The surface this binder covered was largely acidic, with a few basic side chains and a hydrophobic patch where a loop met a helix. It belonged to a DUF1877 domain-containing protein from Actinomycetes, and the sequence here may be just one domain of that protein. Nothing was measured in a lab: every structure and every outcome came from computational prediction.

Here is the target: MSVITTYVRLRPDELAELRGLLVESPAEALEYADDLRMDDRGMDSGKAWDGLRHLLAKLAPPVDVISGGEPLTAGAWSADAPRLLTAEQVTAAAHFLSGTPFTSLARHYDPAELTLANVYPEAIWDEDWALEYLEDSYGNLVALFQAAAAGNEPIILWKS

And here is the starting design, a minibinder of 64 residues: VNASLKYRIREDLEQFMQNRLDAEERKRFRFLLYFFDYSDDEEDIEEILREFAELYREYRRRSQ

Co-folded model of the target and the binder:
């Protein structure tokens, strides 16, 4: 089973459009969000999300950028309901992320601990490439949050 | 997917995609290959193949 997390930054008018589509058709809303993602307004963290969540949690972030925010709707449009991080939460998160180099996360990287805690995806934590995979995804996440904060934009995220 | 077919799919994907992608896309492609090589469950492999297809779709949108 594969679970990935996708992020999209939105202007206020785009969020309003998305909310309207969600009332009418969750499938159309997902298409709208995915089009924005492909138009350089988003990123997908692949399978790195749980590893990053585990490491970030040790640093007491002001916002949970992996599993935080509020459900945008009661129903799921994929695996889970999309979640909204407000522009204020995004700004706070971006400030934290900008001051937190990956080396701060990497000092907490312990393959045995990740395996014992059943961090998804299980069994990759002994692989030589796993840390680099987290580092690459973290860099993309920071860049997305910085861009969103600069535009005073909220972010939606969802697992699929 | 048996091991022989998996190997052939892997080689075809690499041959087809690697030289088309920009630097960022190639990095994503490499991690997808790592996951592909690591996985031996047919359902996981099928999900990863859909991720390759998604990466190709993104490439096509960028290049047009």
């Amino acid at each position: 089973m594969s679970v990935i997390t996708t992020y999209v930054r939105l202007r206020p008018d785009e969020l309003a459009e998305l909310r309207g589509l969600l009332v009418e058709s969750p499938a159309e809303a997902l298409e709208y969000a995915d089009d924005l993602r492909m138009d350089d307004r988003g990123m997908d963290s692949g399978k790195a999300w749980d590893g990053l969540r585990h490491l970030l949690a040790k640093l007491a972030p002001p916002v949970d950028v992996i599993s935080g925010g509020e459900p945008l709707t009661a129903g799921a449009w994929s695996a889970d309901a999309p979640r909204l991080l407000t522009a204020e939460q995004v700004t706070a998160a971006a400030h934290f992320l900008s001051g937190t180099p990956f080396t701060s996360l990497a000092r907490h990287y312990d393959p045995a601990e990740l395996t014992l805690a059943n961090v998804y995806p299980e069994a990759i934590w002994d692989e030589d490439w796993a840390l680099e995979y987290l580092e690459d995804s973290y860099g993309n996440l920071v860049a997305l949050f910085q861009a969103a904060a600069a535009g005073n934009e909220p972010i939606i995220l969802w697992k699929s | 997917v048996n091991a022989s077919l998996k190997y052939r799919i892997r080689e075809d994907l690499e041959q087809f995609m690697q030289n088309r992608l920009d630097a960022e896309e190639r990095k994503r492609f490499r991690f997808l290959l790592y996951f592909f090589d690591y996985s031996d469950d047919e359902e996981d492999i099928e999900e990863i193949l859909r991720e390759f297809a998604e990466l190709y779709r993104e490439y096509r949108r960028r290049s047009q």

The binder faced the target with its second and third helices. A script chose the mutations and made them in the best design so far, which I'll call the parent. Try guessing each result as we go.

The first mutant was E to A at position 51, in the third helix, where the glutamate formed a salt bridge with the target's K47. This left the binder weaker in the prediction. It could no longer be placed reliably on the target, plausibly because alanine offered the lysine no opposite charge.

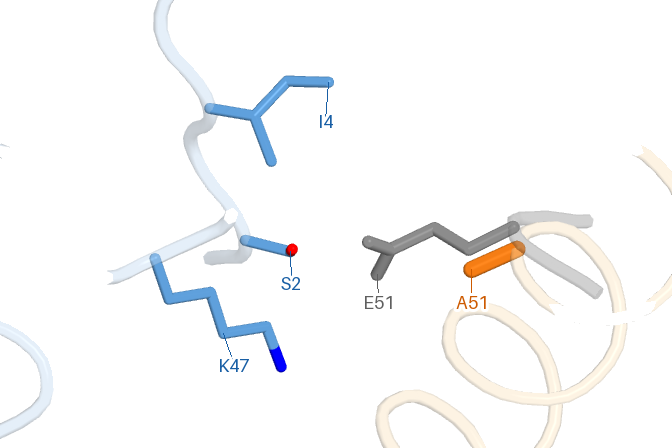
E to A at position 51, with the old side chain in gray, the new one in orange, and target residues S2, I4 and K47 in blue. Throughout, dashed lines are the polar contacts of just the one model drawn; the text counts only contacts that most of the models share.

Next came Y to I at position 34 with E to Q at position 54. The tyrosine, in the second helix, rested against the target's W129. The glutamate, in the third, paired with the target's R37 but sat near its negatively charged D34. Built from the parent, this mutant was predicted to be neither stronger nor weaker, and was set aside. Isoleucine still met W129, and glutamine lay against R37, perhaps giving up an attraction and a repulsion together. Among other shifts, binder R30 gained a salt bridge to target E132, while binder R61 lost one to target D35.

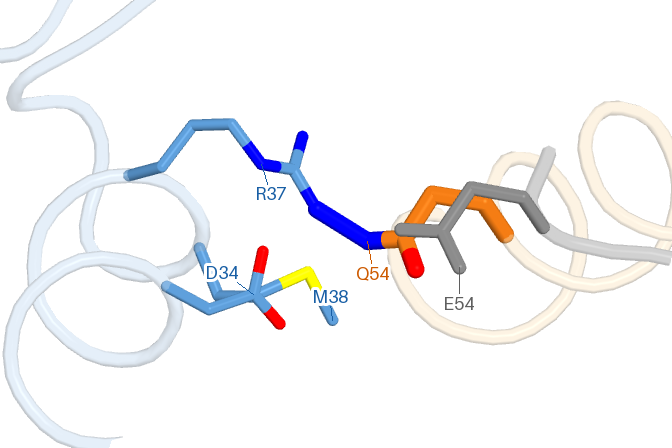
E to Q at position 54, beside target residues D34, R37 and M38.

Then we had F to I at position 31 with I to F at position 48. The binder's F31, in the second helix, lay against the target's E132, Y133 and D136, while its I48, in the third, only grazed target K47. The computed verdict was probably a far worse binder. No dependable pose emerged. Losing the flat ring or adding bulk at 48 could each have been responsible.

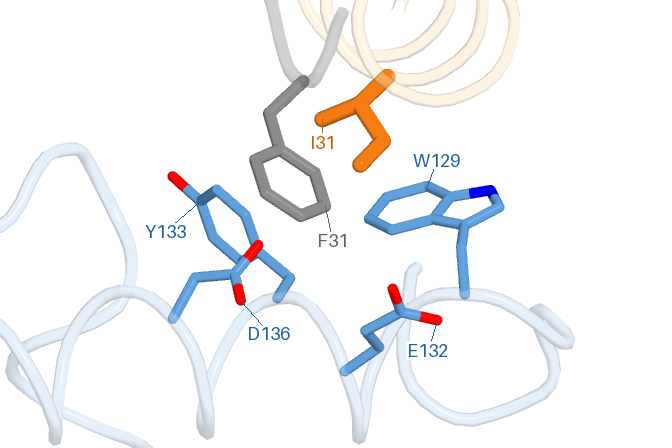
F to I at position 31, with target residues W129, E132, Y133 and D136.

Another mutant combined F to M at position 35 with R to W at position 61. The phenylalanine, in the second helix, nestled among the target's K47, P121, I124, W129 and Y133. The arginine, late in the third, paired with target D35 and touched target M38. These mutations left the binder far weaker in the model, with its placement uncertain. A ring in the hydrophobic patch and a salt bridge had gone together, so this mutant alone could not divide the blame.

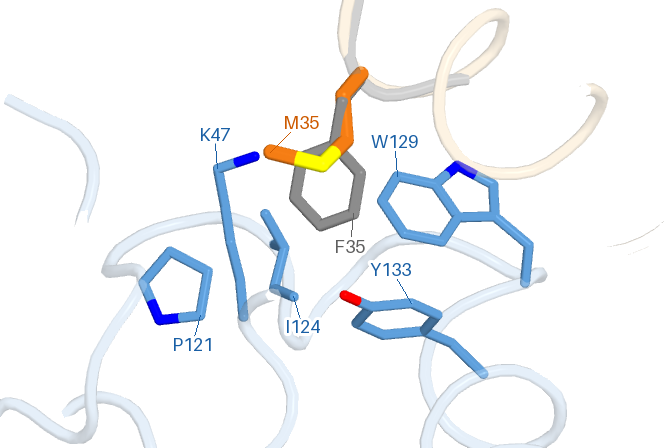
F to M at position 35, laid onto the parent's pose with target residues K47, P121, I124, W129 and Y133.

Now take E to D at position 24 with F to N at position 35. The glutamate, in the second helix, hydrogen-bonded to the target's N140 near the like charge of its D136, and the phenylalanine occupied the hydrophobic patch. Against its parent, this mutant was predicted to be much the weaker binder. It had no convincing pose, and I suspect a small polar amide suited that patch poorly, though the mutation at 24 may have contributed.

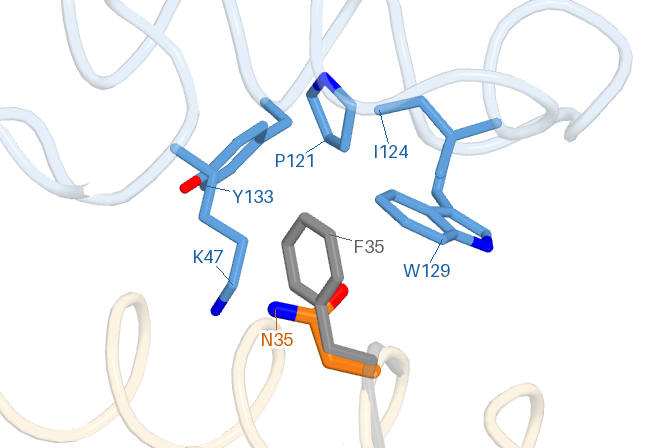
F to N at position 35, laid onto the parent's pose with target residues K47, P121, I124, W129 and Y133.

E to Y at position 47 changed a third-helix residue that touched the target's M1 and S2 and hydrogen-bonded to the backbone of S2. The prediction here was probably a worse binder. Its contacts could not be read with confidence, but a bulky ring may have fitted the start of the target's chain less well than a carboxylate.

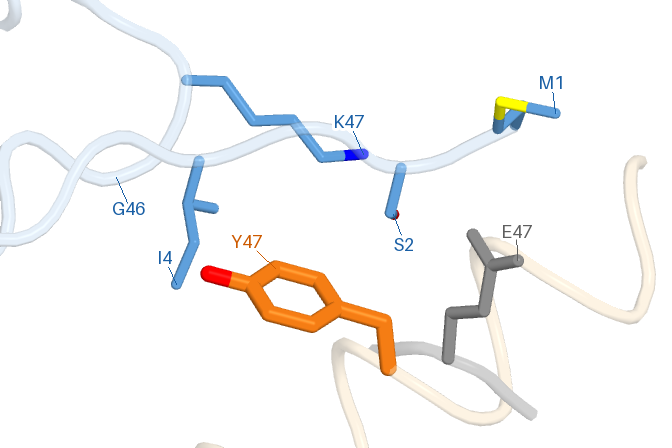
E to Y at position 47, near target residues M1, S2, I4, G46 and K47.

The next pair was F to W at position 31 and F to D at position 35, whose rings sat a helical turn apart and both touched the target's Y133. This left the binder with far weaker predicted binding and no trustworthy pose. Burying a charge in a hydrophobic patch is usually costly, and tryptophan may also have crowded its site.

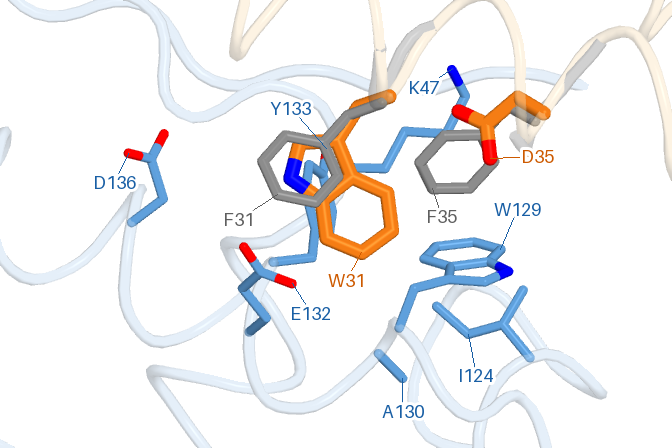
F to W at position 31 and F to D at position 35, laid onto the parent's pose with target residues K47, I124, W129, A130, E132, Y133 and D136.

F to L at position 31 came with R to Y at position 61, replacing the ring beside target Y133 and the charge paired with target D35. Made from the same parent, this mutant was modelled as a far weaker binder. Its position on the target was unresolved. Poorer packing, the missing salt bridge, or both could explain it.

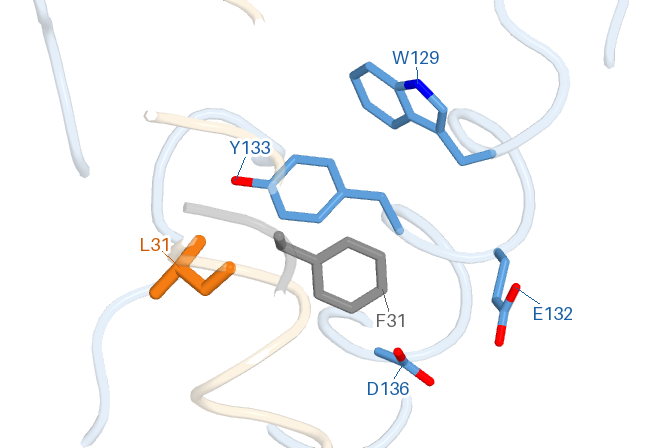
F to L at position 31, with target residues W129, E132, Y133 and D136.

Then came F to R at position 35 alone, at the ring that met the target's P121, I124 and W129. By computation, this was probably a much worse binder. No reliable arrangement was found. Arginine would presumably have brought a positive charge into greasy surroundings, and close to the target's K47.

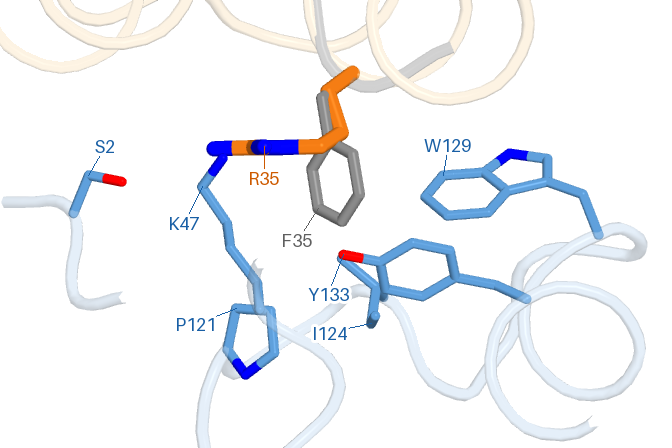
F to R at position 35, laid onto the parent's pose with target residues S2, K47, P121, I124, W129 and Y133.

Consider E to N at position 24 with E to D at position 47. The first glutamate bonded to target N140 near target D136, and the second lay against target M1 and S2. These mutations left the binder stronger in the prediction, and both were carried into a new parent. Asparagine only brushed N140, and the like-charge encounter with D136 was gone. Aspartate gave up M1 but kept the contact and backbone hydrogen bond with S2. Relief of repulsion may have helped, as may a shorter, less flexible side chain at 47, but neither mutation was tried alone.

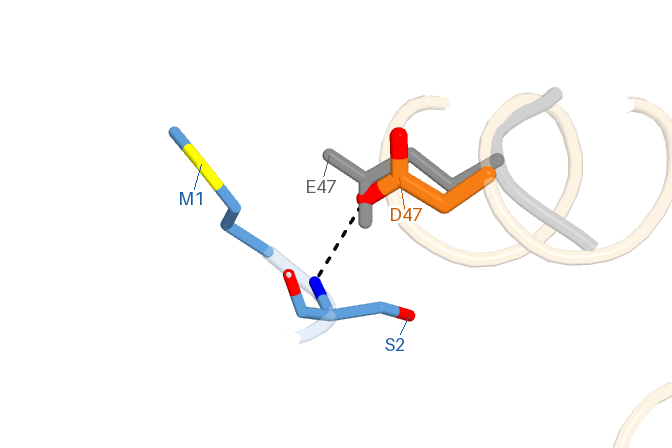
E to D at position 47, beside target residues M1 and S2.

In that new parent, F to M at position 35 was made by itself, again replacing the ring in the hydrophobic patch. Toward the target, the mutant was predicted to be far the weaker binder, and it could not be docked with confidence. This time the loss belonged to one position. Hydrophobicity alone was apparently insufficient, which suggested a need for the ring's flat, rigid shape.

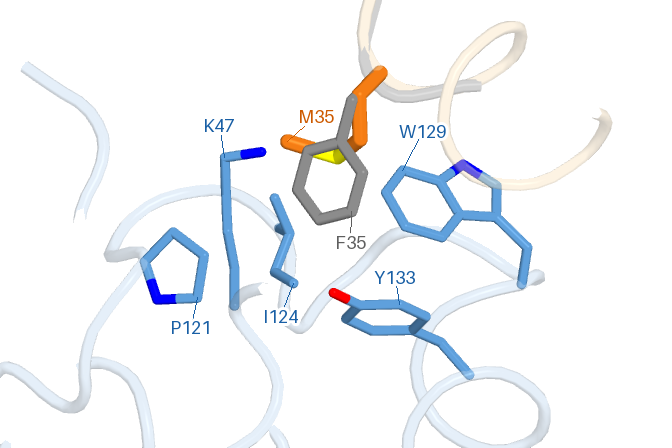
F to M at position 35, laid onto the parent's pose with target residues K47, P121, I124, W129 and Y133.

D to H at position 44 altered a third-helix aspartate that hydrogen-bonded to the backbone of the target's M1. The model's reading was probably a worse binder. Histidine still touched M1, but the hydrogen bond was gone, and simple contact seemed a poor substitute.

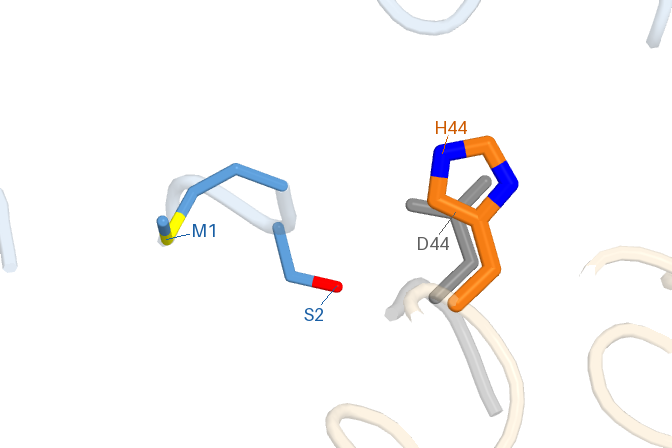
D to H at position 44, beside target residues M1 and S2.

Y to H at position 34 returned to the tyrosine resting on the target's W129. It left an about equally good binder by prediction, and the parent stayed. Histidine kept the contact, as isoleucine had, so this position appeared to accept quite different shapes.

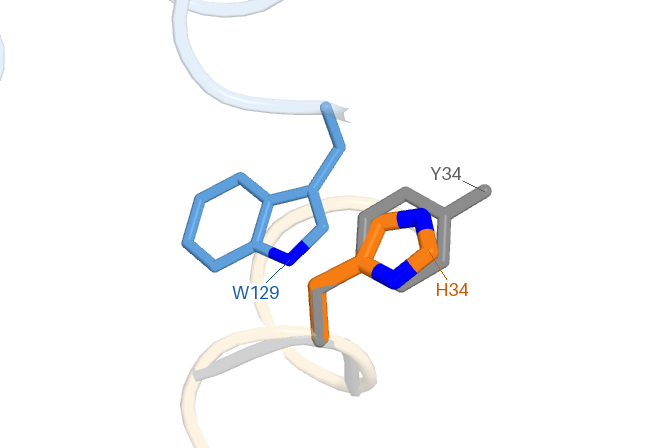
Y to H at position 34, against target residue W129.

Next was R to L at position 61. In this parent, the arginine formed salt bridges with the target's D35 and D39 and leaned on its M38. The resulting mutant was expected to bind more weakly than the parent. Leucine still reached M38, but the salt bridges disappeared, and binder R57 lost its own contact with that methionine. Positive charge likely mattered along this acidic stretch.

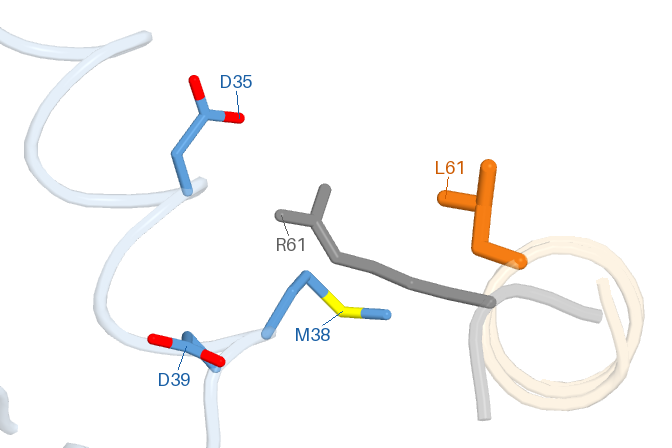
R to L at position 61, with target residues D35, M38 and D39.

F to L at position 31 was then made alone, at the ring lying across the target's E132, Y133 and D136. The computed call was probably a far worse binder, with no well-defined pose. Leucine is hydrophobic too, so I would infer that the broad aromatic face was what suited this target helix.

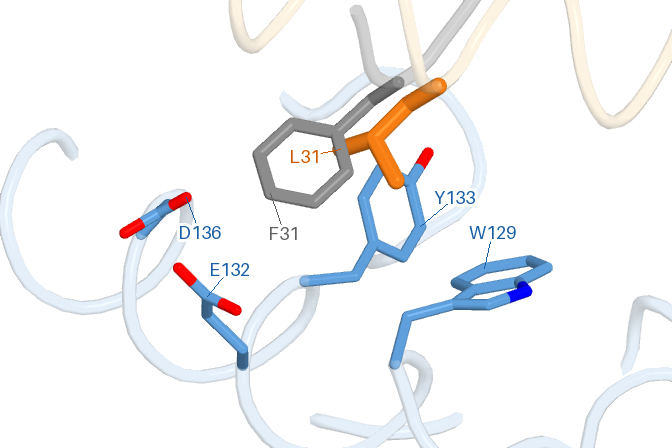
F to L at position 31, beside target residues W129, E132, Y133 and D136.

R to F at position 28 was paired with I to R at position 48. The binder's R28, in the second helix, formed a salt bridge with target D44 near the like charge of target R37, and its I48 skimmed target K47. Together the mutations left the binder far weaker as modelled, and its placement doubtful. The lost salt bridge or a new positive charge near K47 might have been the cause.

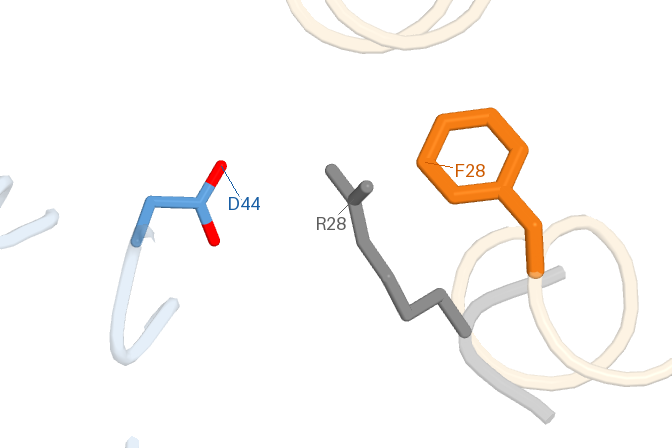
R to F at position 28, laid onto the parent's pose with target residue D44.

F to S at position 35 again changed the residue seated against the target's I124, W129 and Y133. Compared with the parent, this mutant was predicted to bind far more weakly. There was no credible pose to inspect, but a small polar serine would likely have left the patch uncovered.

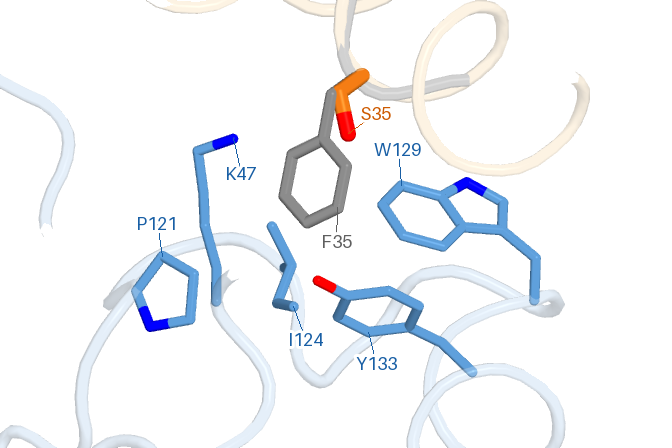
F to S at position 35, laid onto the parent's pose with target residues K47, P121, I124, W129 and Y133.

Y to L at position 38 changed a second-helix tyrosine that lay along the target's loop at A123, I124 and E127 and hydrogen-bonded to the backbone of A123. The prediction was probably a far better binder, and this mutant became the parent. Leucine let go of A123 and I124, kept E127 and reached target W129. Elsewhere, binder K27 settled against target D136. A compact hydrophobic side chain may have let the helix seat better, outweighing the lost hydrogen bond, though the contacts alone did not explain so large a gain.

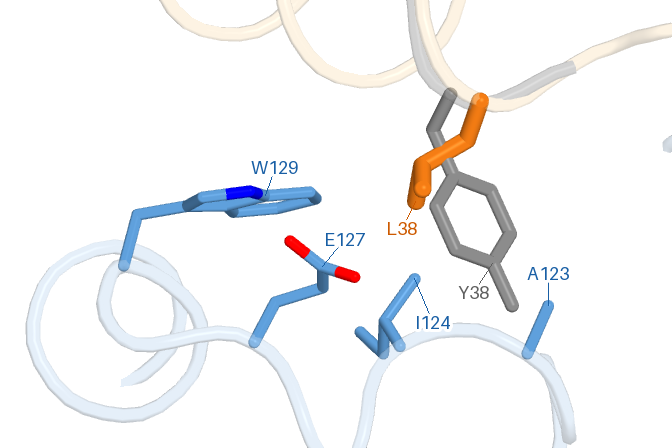
Y to L at position 38, with target residues A123, I124, E127 and W129.

From that parent came F to W at position 31 with F to Y at position 35, changing the rings on the target's helix near D136 and in its hydrophobic patch. The pair left the binder far weaker by prediction, without a reliable pose. Both residues were still aromatic, so the extra bulk, the added hydroxyl, or both may have spoiled a close fit.

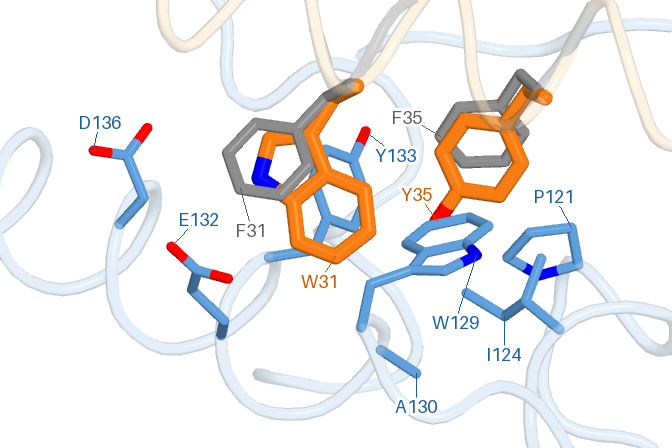
F to Y at position 35 and F to W at position 31, laid onto the parent's pose with target residues P121, I124, W129, A130, E132, Y133 and D136.

The best design overall therefore carried E to N at position 24, Y to L at position 38 and E to D at position 47. It was predicted to bind far better than the start, with a confidently modelled interface.

Here is its sequence: VNASLKYRIREDLEQFMQNRLDANERKRFRFLLYFFDLSDDEEDIEDILREFAELYREYRRRSQ

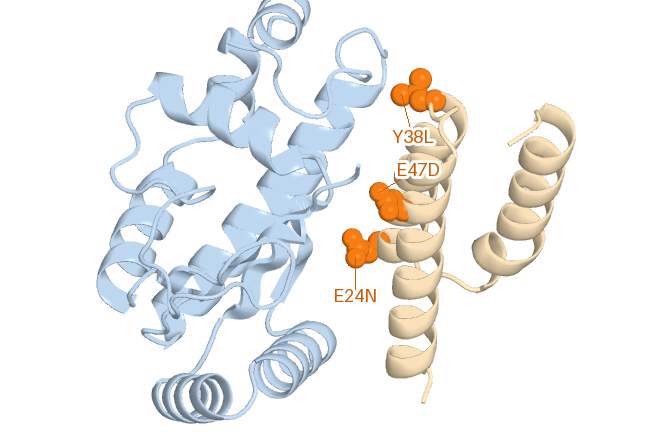
The whole final complex, with the target in pale blue, the binder in pale orange, and the side chains that differ from the start as orange spheres.

So what did this target want? Above all, the predictions favored phenylalanine at binder positions 31 and 35, one against the target helix bearing Y133 and the other in the hydrophobic patch. Every mutant that changed either fared far worse. Aliphatic, polar and charged replacements were ones to avoid, and larger aromatics, tried only in combination, offered no rescue. Nearby, the predictions preferred leucine to tyrosine at binder position 38, reaching target W129, while position 34 tolerated variety.

Around that core, they favored matched polar chemistry. That meant aspartates at binder positions 44 and 47, rather than rings, for the backbone of target M1 and S2, glutamate at 51 for target K47, and arginine at 61 for target D35 and D39. A neutral residue at binder position 24 and arginine at 28 also looked suitable, although that evidence, like the preference for aspartate over glutamate at 47, came only from paired mutations. For the strongest predicted binding, the lesson was to keep both phenylalanines, place a leucine beside the target's tryptophan, and preserve the charges at 51 and 61.